# Side-chain choices for a minibinder against a Rhodothermus thiol-specific antioxidant protein

The target is a Rhodothermus protein of the alkyl hydroperoxide reductase/thiol-specific antioxidant/Mal allergen family, possibly a single domain of it.

Target sequence: MRHWINWTAPVLLTGSLLLIGCRPKAPEQATASEQVPLSGVDEIKPPRPAPDFEAPGLDGAPFRLSAHRGSVILLNFWATWCLPCRTEIPDLIALQRELGDRGLLVVGVSTDEEGAEVVAPFVKNFKINYPVVLDDGSVSEAYGGVWALPTTVVIDRAGRIRYEIIGIFPTKEMRPRLEALLDESAS

The binding site consists mostly of loops, including target residues G144 to P150. It offers nonpolar side chains such as W81, P84, W147 and I168, along with the acidic E113, D136 and E141. The binder is a helical protein of 65 residues.

Starting binder sequence: RFNLTRRQKSELRRLNSAAYYASLVAPEHAPGKARELYDFVERNLSEAEQEVGYDTFNRVLAAAQ

This is the structural model for those sequences.
């Protein structure tokens, strides 16, 4: 039955603001948190082991996720043609610059079909200061397919997924959470 | 867990990104972008895959508020 299409298409196309305004808040938000709940940020409870992977970097060296255990990792799935991805890149650059010495590592996972031919000049032009790796489909598949861009997976020092962000990474709201993760031991 | 081709995966990502971005910066264009996404989903995905495709888009819309 096509009730999915009828439900989403007519309502979203004609009254998208109404849908957004009518959704109830998640039940966990109110009493325990001193931080404003982050719309669109999914905290992963309990934390799950991040799938390991190896993928080629733009610098010619392979990147393996498990080799970076001990860092807090922002695994950012993106593409050069993705306009909202482009809008968050300056903030990701600033996060890497400001928190890198404390153990933050941003890793850009490019889903571009063309690979390094389009990604390498883009990275140079945007002055991206964090590793960028090329996904042949296997990295995104290990993370559930990654059907929306940008998507950022936040991995703690112990290699466990703590947050998933679909859409533009809310750096202002996420910064105190990243700093809390940086204060944790790798155990 | 879907048997999408590499081109179908890329197109789904492109359509989701375009609809998401329109809802943020050009809401008058969002209905057209959403229609393109729903047409692609209906034509190219199995019934089980359609549920995941629409769920992903709804999560993206929630993230835009």
């Amino acid at each position: 039955m096509r009730h999915w299409i009828n439900w989403t298409a007519p309502v979203l196309l004609t009254g998208s603001l109404l849908l957004i305004g009518c959704r109830p808040k998640a039940p966990e938000q109110a009493t325990a948190s001193e931080q404003v709940p982050l719309s669109g940020v999914d905290e992963i409870k309990p934390p799950r082991p991040a799938p390991d992977f190896e993928a080629p970097g733009l610098d010619g060296a392979p990147f393996r996720l498990s080799a970076h255990r001990g860092s807090v990792i922002l695994l950012n799935f993106w593409a050069t043609w993705c306009l909202p991805c482009r809008t968050e890149i300056p903030d990701l650059i600033a996060l890497q610059r400001e928190l890198g010495d404390r153990g933050l590592l941003v890793v850009g996972v490019s889903t571009d079909e063309e690979g390094a031919e389009v990604v390498a000049p883009f990275v140079k032009n945007f002055k991206i200061n964090y590793p960028v790796v090329l996904d042949d489909g296997s990295v995104s598949e290990a993370y559930g397919g990654v059907w929306a861009l940008p998507t950022t997976v936040v991995i703690d020092r112990a290699g466990r997924i703590r947050y998933e962000i679909i859409g533009i990474f809310p750096t202002k709201e996420m910064r105190p959470r990243l700093e809390a993760l940086l204060d944790e031991s790798a155990s | 867990r879907f048997n999408l081709t590499r081109r179908q995966k890329s197109e789904l990502r492109r359509l989701n990104s375009a609809a998401y971005y329109a809802s943020l910066v050009a809401p008058e264009h969002a209905p057209g972008k959403a229609r393109e996404l729903y047409d692609f989903v209906e034509r190219n995905l199995s019934e089980a895959e359609q549920e995941v495709g629409y769920d992903t888009f709804n999560r993206v819309l929630a993230a835009a508020q």

All structures and outcomes described here come from computation, and none has been measured. Each variant makes one mutation in the parent sequence, meaning the best-ranked binder at that point.

## R13D

Problem: How does the binder fare when R13, in helix 1, becomes aspartate?

Solution: R13D is predicted to weaken binding greatly and is dropped. In the parent sequence, R13 lies against target T111, W147 and L149, and hydrogen bonds to S140 and the backbone of G145 and V146. The variant cannot be placed reliably on the target. Aspartate probably fails because it has neither arginine's reach nor its hydrogen bond donors.

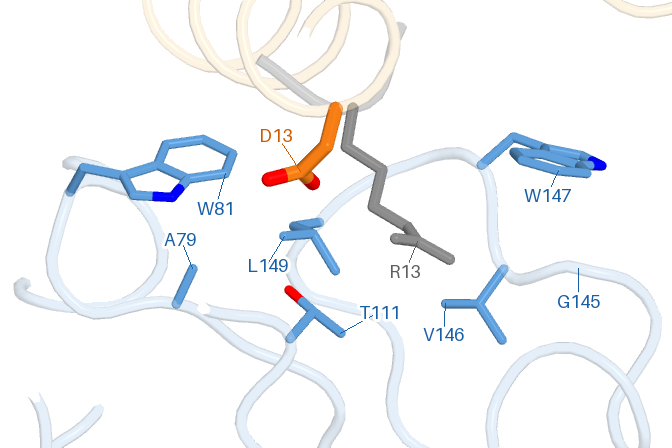
R13D overlaid on the parent's pose, with the old side chain gray, the new one orange and target residues, including T111, G145, V146, W147 and L149, blue. These views use one predicted model apiece and draw its polar contacts as dashes; the description keeps to bonds found in a majority of the models.

## L12E

Problem: Glutamate replaces binder L12 in helix 1. What follows?

Solution: The variant scores below the parent sequence, so leucine stays. L12 rests against target W147, whereas the glutamate variant has no dependable modelled position. A charged group is likely a poor substitute for a nonpolar one beside the tryptophan ring.

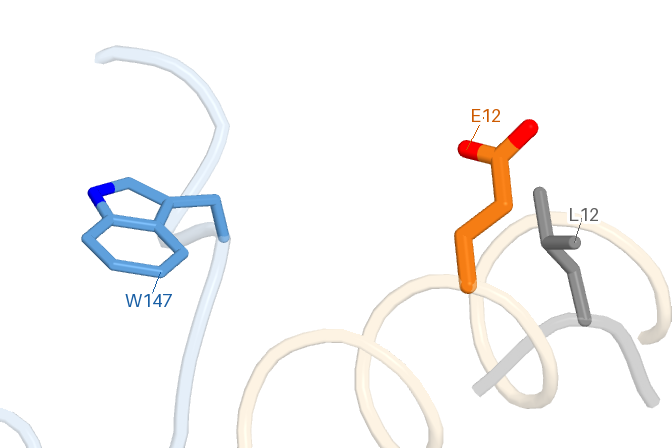
L12E beside target W147.

## A63M

Problem: What happens when binder A63, near the end of helix 3, grows into methionine?

Solution: Predicted binding is about the same, and A63M is not kept. Alanine only grazes target S39, G40 and I166. Methionine settles against these and G167 as the binder shifts, but the fuller contact brings no evident benefit.

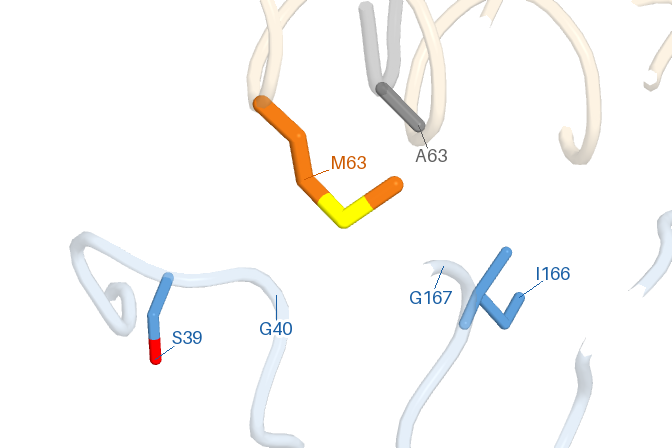
A63M with target S39, G40, I166 and G167.

## L24I

Problem: Does exchanging binder L24 in helix 1 for its isomer, isoleucine, matter?

Solution: L24I scores roughly level with the parent sequence, which is retained. Either side chain just brushes target I168, so branching probably counts for little here. The binder moves, and its S17 loses a hydrogen bond to the backbone of target L149 without apparent cost.

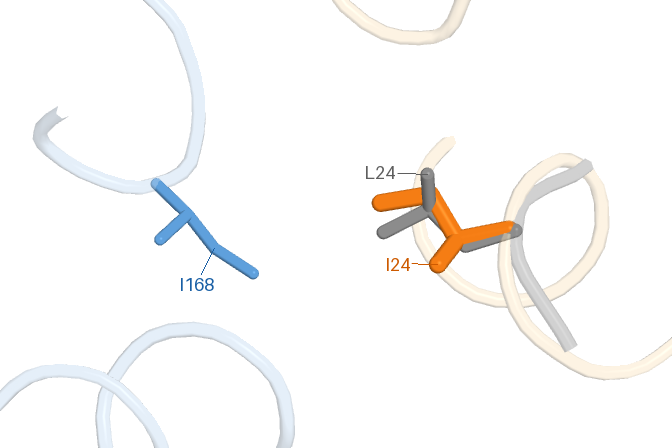
L24I near target I168, with the parent overlaid on the variant's pose.

## N58R

Problem: N58R adds a positive charge to the binder's helix 3. How does it compare?

Solution: The modelled interface is about as good as before, and N58 stays. Neither residue keeps a steady contact with the target, which may explain the indifference. The pose shifts, and binder S17 again loses its bond to the target L149 backbone.

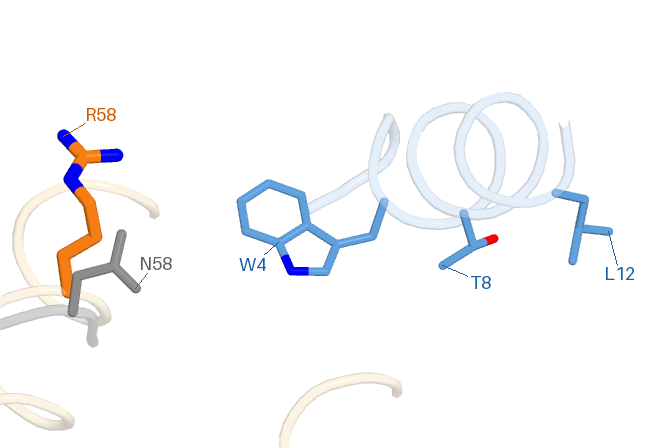
N58R with the target's W4, T8 and L12.

## E51L

Problem: What is the effect of turning binder E51, in helix 3, into leucine?

Solution: Predicted binding hardly changes, so E51L is set aside. Neither side chain engages the target consistently. In the shifted pose, binder A63 gains contact with target I166, while binder S17 loses its bond to the target L149 backbone and binder R59 its salt bridge to target D42. These changes may offset one another or simply matter little.

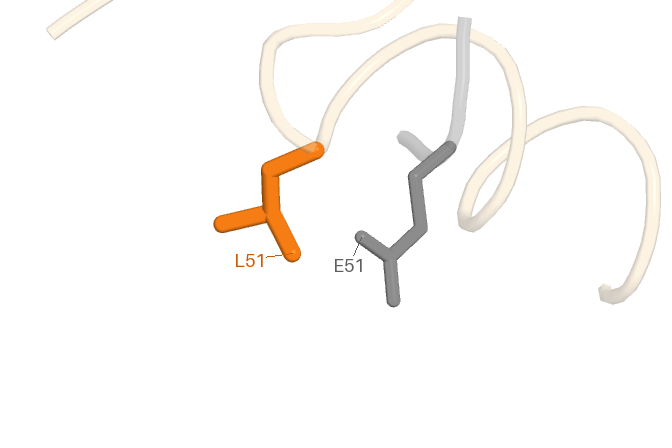
E51L, with the parent overlaid on the variant's pose and no target residue near enough to draw.

## K9E

Problem: K9E reverses a charge in the binder's helix 1. Where does the variant rank?

Solution: It scores far below the parent sequence and is discarded. K9 forms a salt bridge with target E141 and leans on target W147. With glutamate, the prediction settles on no trustworthy arrangement. The likely cause is that attraction to E141 turns into repulsion.

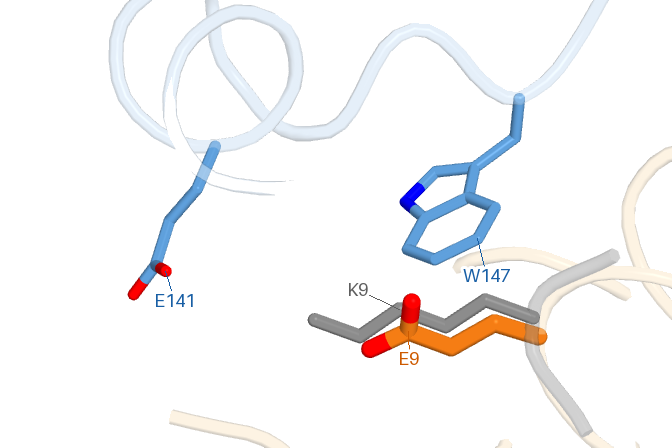
K9E with target E141 and W147.

## S10H

Problem: Histidine takes the place of binder S10 in helix 1. What is the result?

Solution: Predicted binding holds about steady, and serine is retained. S10 contacts target E113, and the larger histidine also reaches target W81. Meanwhile the binder shifts and its S17 gives up the bond to the target L149 backbone, perhaps cancelling any gain.

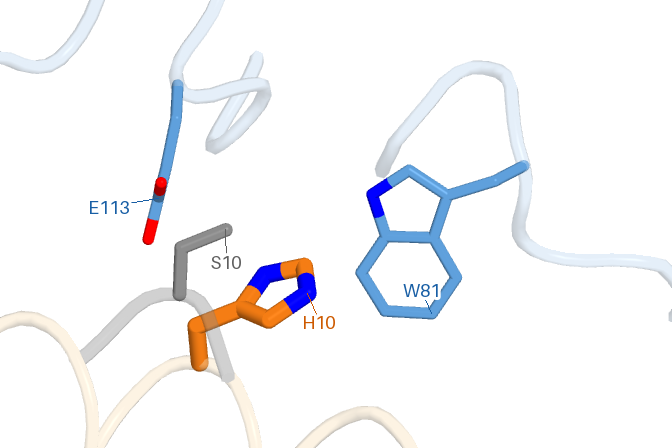
S10H with target W81 and E113.

## G53F

Problem: How does the design respond when binder G53, in helix 3, becomes phenylalanine?

Solution: The modelled interface improves greatly, and G53F enters the parent sequence. Glycine has no lasting target contact, while phenylalanine sits against target W147. The ring plausibly fills empty space beside the tryptophan, and replacing flexible glycine may also steady the helix.

The pose adjusts as well. Binder Y54 meets target K25, binder L4 and K9 lose contact with target W147, and binder N16 trades its hydrogen bond to the W147 backbone for close packing with that residue.

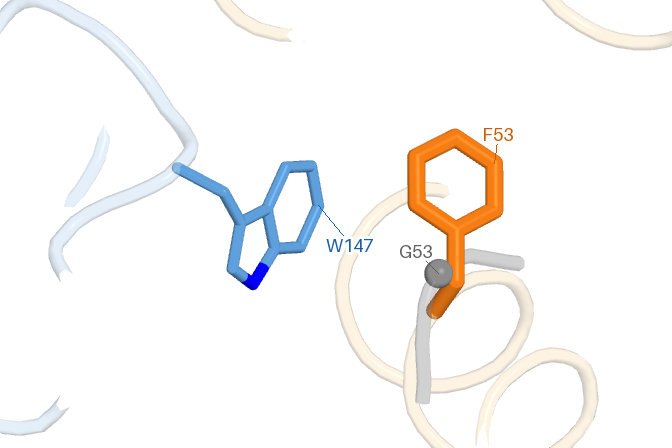
G53F beside target W147, with the parent overlaid on the variant's pose.

## K9R

Problem: With F53 in place, binder K9 becomes arginine. Does a swap that preserves the charge make a difference?

Solution: K9R is predicted to strengthen binding and is carried forward. Arginine keeps lysine's salt bridge with target E141, adds hydrogen bonds to the backbone of target G137 and G145, and lies against G145. In the shifted pose, binder N16 loses contact with target A148. Taken with K9E, this suggests that the position needs a positive charge, and that arginine's branched tip helps by serving the acid and the backbone together.

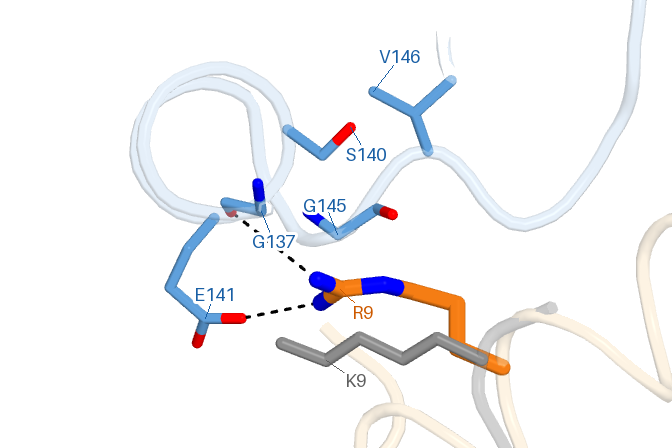
K9R with target G137, S140, E141, G145 and V146.

## F53E

Problem: What happens if glutamate replaces the binder's F53?

Solution: The modelled interface deteriorates sharply, so F53 remains. Glutamate hydrogen bonds to target W147 where phenylalanine had pressed against it. As the binder moves, its F2 and L12 also lose W147, and its R9 no longer nestles against target G145.

There are gains: binder R13 meets target A148, and binder N16 and S17 bond to the backbone of target W147 and L149, respectively. These apparently cannot make up for the lost nonpolar cover around W147.

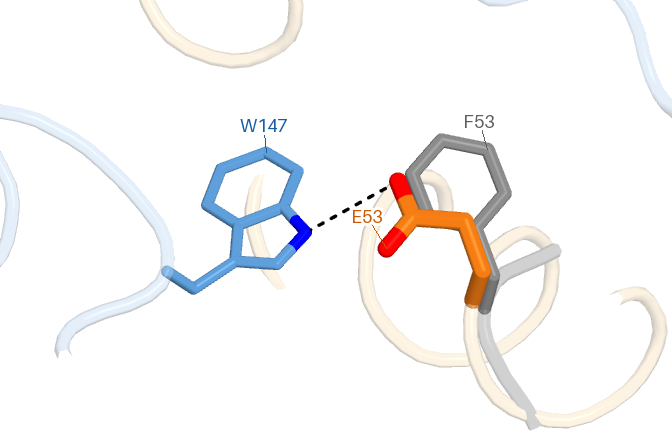
F53E beside target W147, with the parent overlaid on the variant's pose.

## N16F

Problem: Binder N16, in helix 1, changes to phenylalanine. How does this variant compare?

Solution: N16F scores above the parent sequence and is adopted alongside G53F and K9R. Asparagine contacts target W147, while phenylalanine, in a shifted pose, spans both W147 and A148. The broad ring probably covers this nonpolar patch better. In this parent, asparagine already lacks its hydrogen bond to the W147 backbone, so there may be little to lose by replacing it.

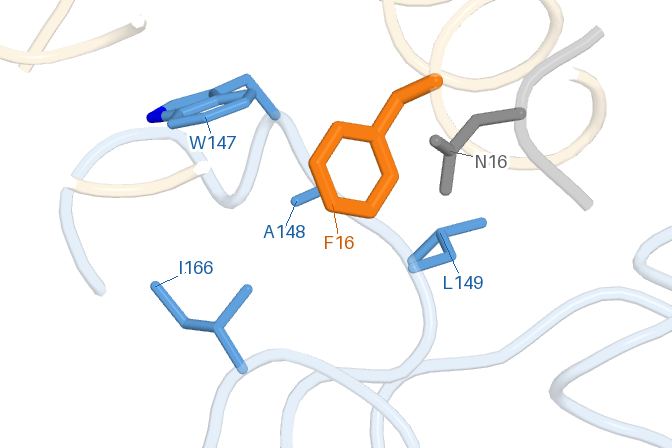
N16F with target W147, A148, L149 and I166.

## L24I alongside R9, F16 and F53

Problem: How does L24I behave in the updated parent sequence?

Solution: Once more, predicted binding is essentially unchanged, and leucine stays. Although the pose shifts, both residues make only glancing contact with target I168, consistent with a position at the rim of the interface.

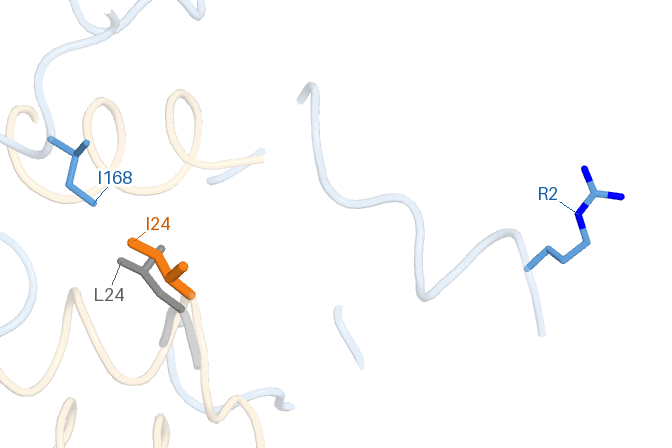
L24I with the target's R2 and I168.

## S23V

Problem: What comes of replacing polar S23, in the binder's helix 1, with valine?

Solution: The variant scores about even with the parent sequence and is not adopted. The binder shifts, but neither residue holds a contact with the target, so valine's added nonpolar surface seems to go unused.

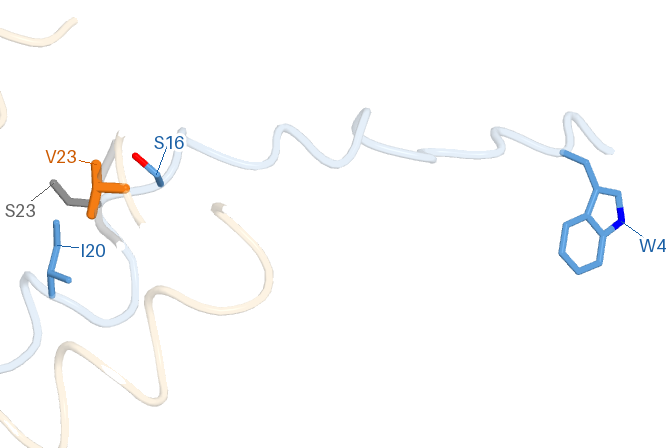
S23V with the target's W4, S16 and I20.

## D55E

Problem: D55E lengthens an acidic side chain in the binder's helix 3. What is its effect?

Solution: The modelled interface neither improves nor deteriorates appreciably, and D55 is kept. Neither acid has a stable partner on the target. A shift in pose brings binder R59 against target P37, with no clear advantage.

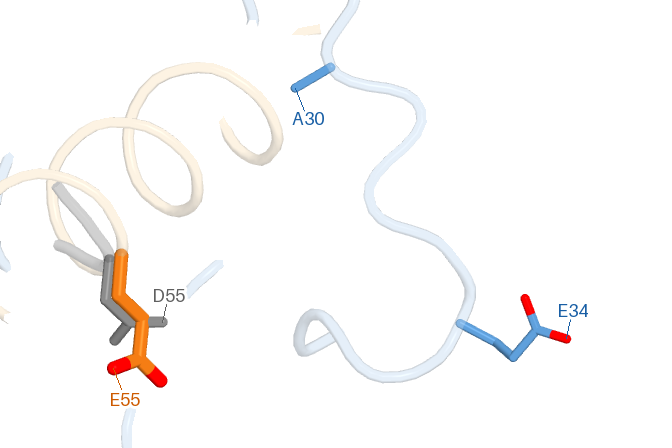
D55E with the target's A30 and E34.

## A63F

Problem: How does an aromatic ring fare in place of binder A63?

Solution: A63F leaves predicted binding about where it was and is not carried forward. Alanine now contacts target S39, and phenylalanine adds target L38 and P170 as the pose adjusts. As with methionine, more contact at this end of the helix does not raise the ranking.

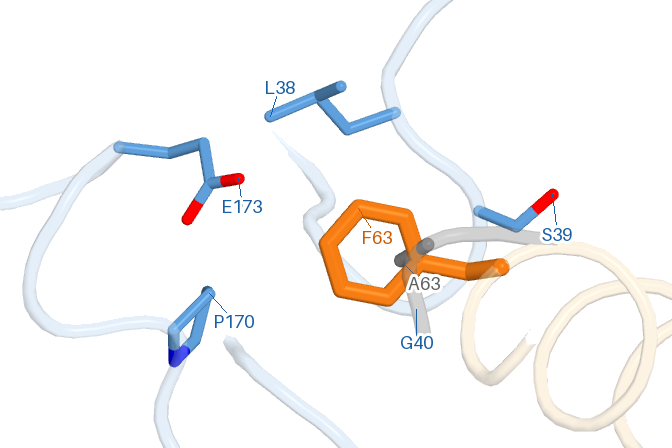
A63F with target L38, S39, G40, P170 and E173.

## F16L

Problem: Leucine, another nonpolar residue, replaces binder F16. What follows?

Solution: F16L is predicted to weaken binding greatly, and phenylalanine stays. The pose shifts, yet both residues contact target W147 and A148, so the contacts alone do not explain the drop. Since asparagine also scores below phenylalanine, the ring's size or flat aromatic face may be what counts.

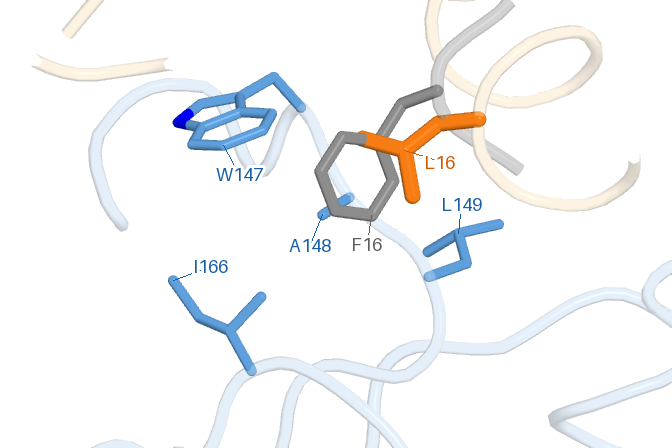
F16L with target W147, A148, L149 and I166.

## The resulting design

The best design overall carries K9R, N16F and G53F. It scores far above the starting binder, and its interface is predicted with confidence.

Final binder sequence: RFNLTRRQRSELRRLFSAAYYASLVAPEHAPGKARELYDFVERNLSEAEQEVFYDTFNRVLAAAQ

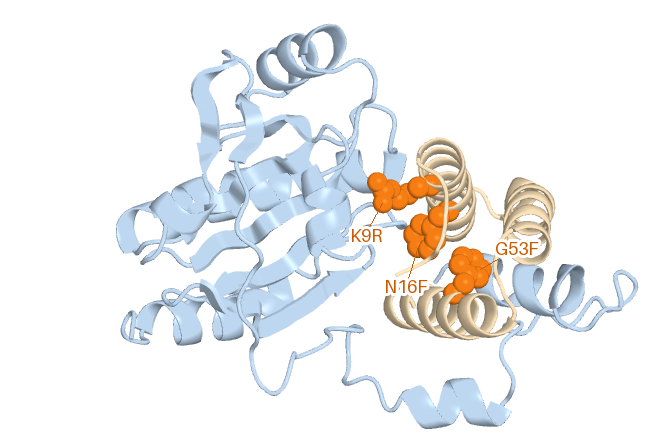
The whole final complex, with the target pale blue, the binder pale orange and the side chains that differ from the start as orange spheres.

## What this target wants from a binder

The predictions favor nonpolar side chains around target W147, with phenylalanine at binder positions 16 and 53 and leucine at 12. They also favor long, positively charged hydrogen bond donors: binder R9 pairs with target E141 and the G145 backbone, while binder R13 reaches target S140 and the backbone of G145 and V146. Binder Y20 and Y21 extend the modelled interface around target P84, though no variant tests them.

The changes to avoid, by these predictions, are acidic residues at binder positions 9, 12, 13 and 53, and leucine in place of the ring at 16. The mutations tried at binder positions 10, 23, 24, 51, 55, 58 and 63 make little difference, even when they add contacts. The predicted gains come from side chains that suit target E141 and the loop around W147.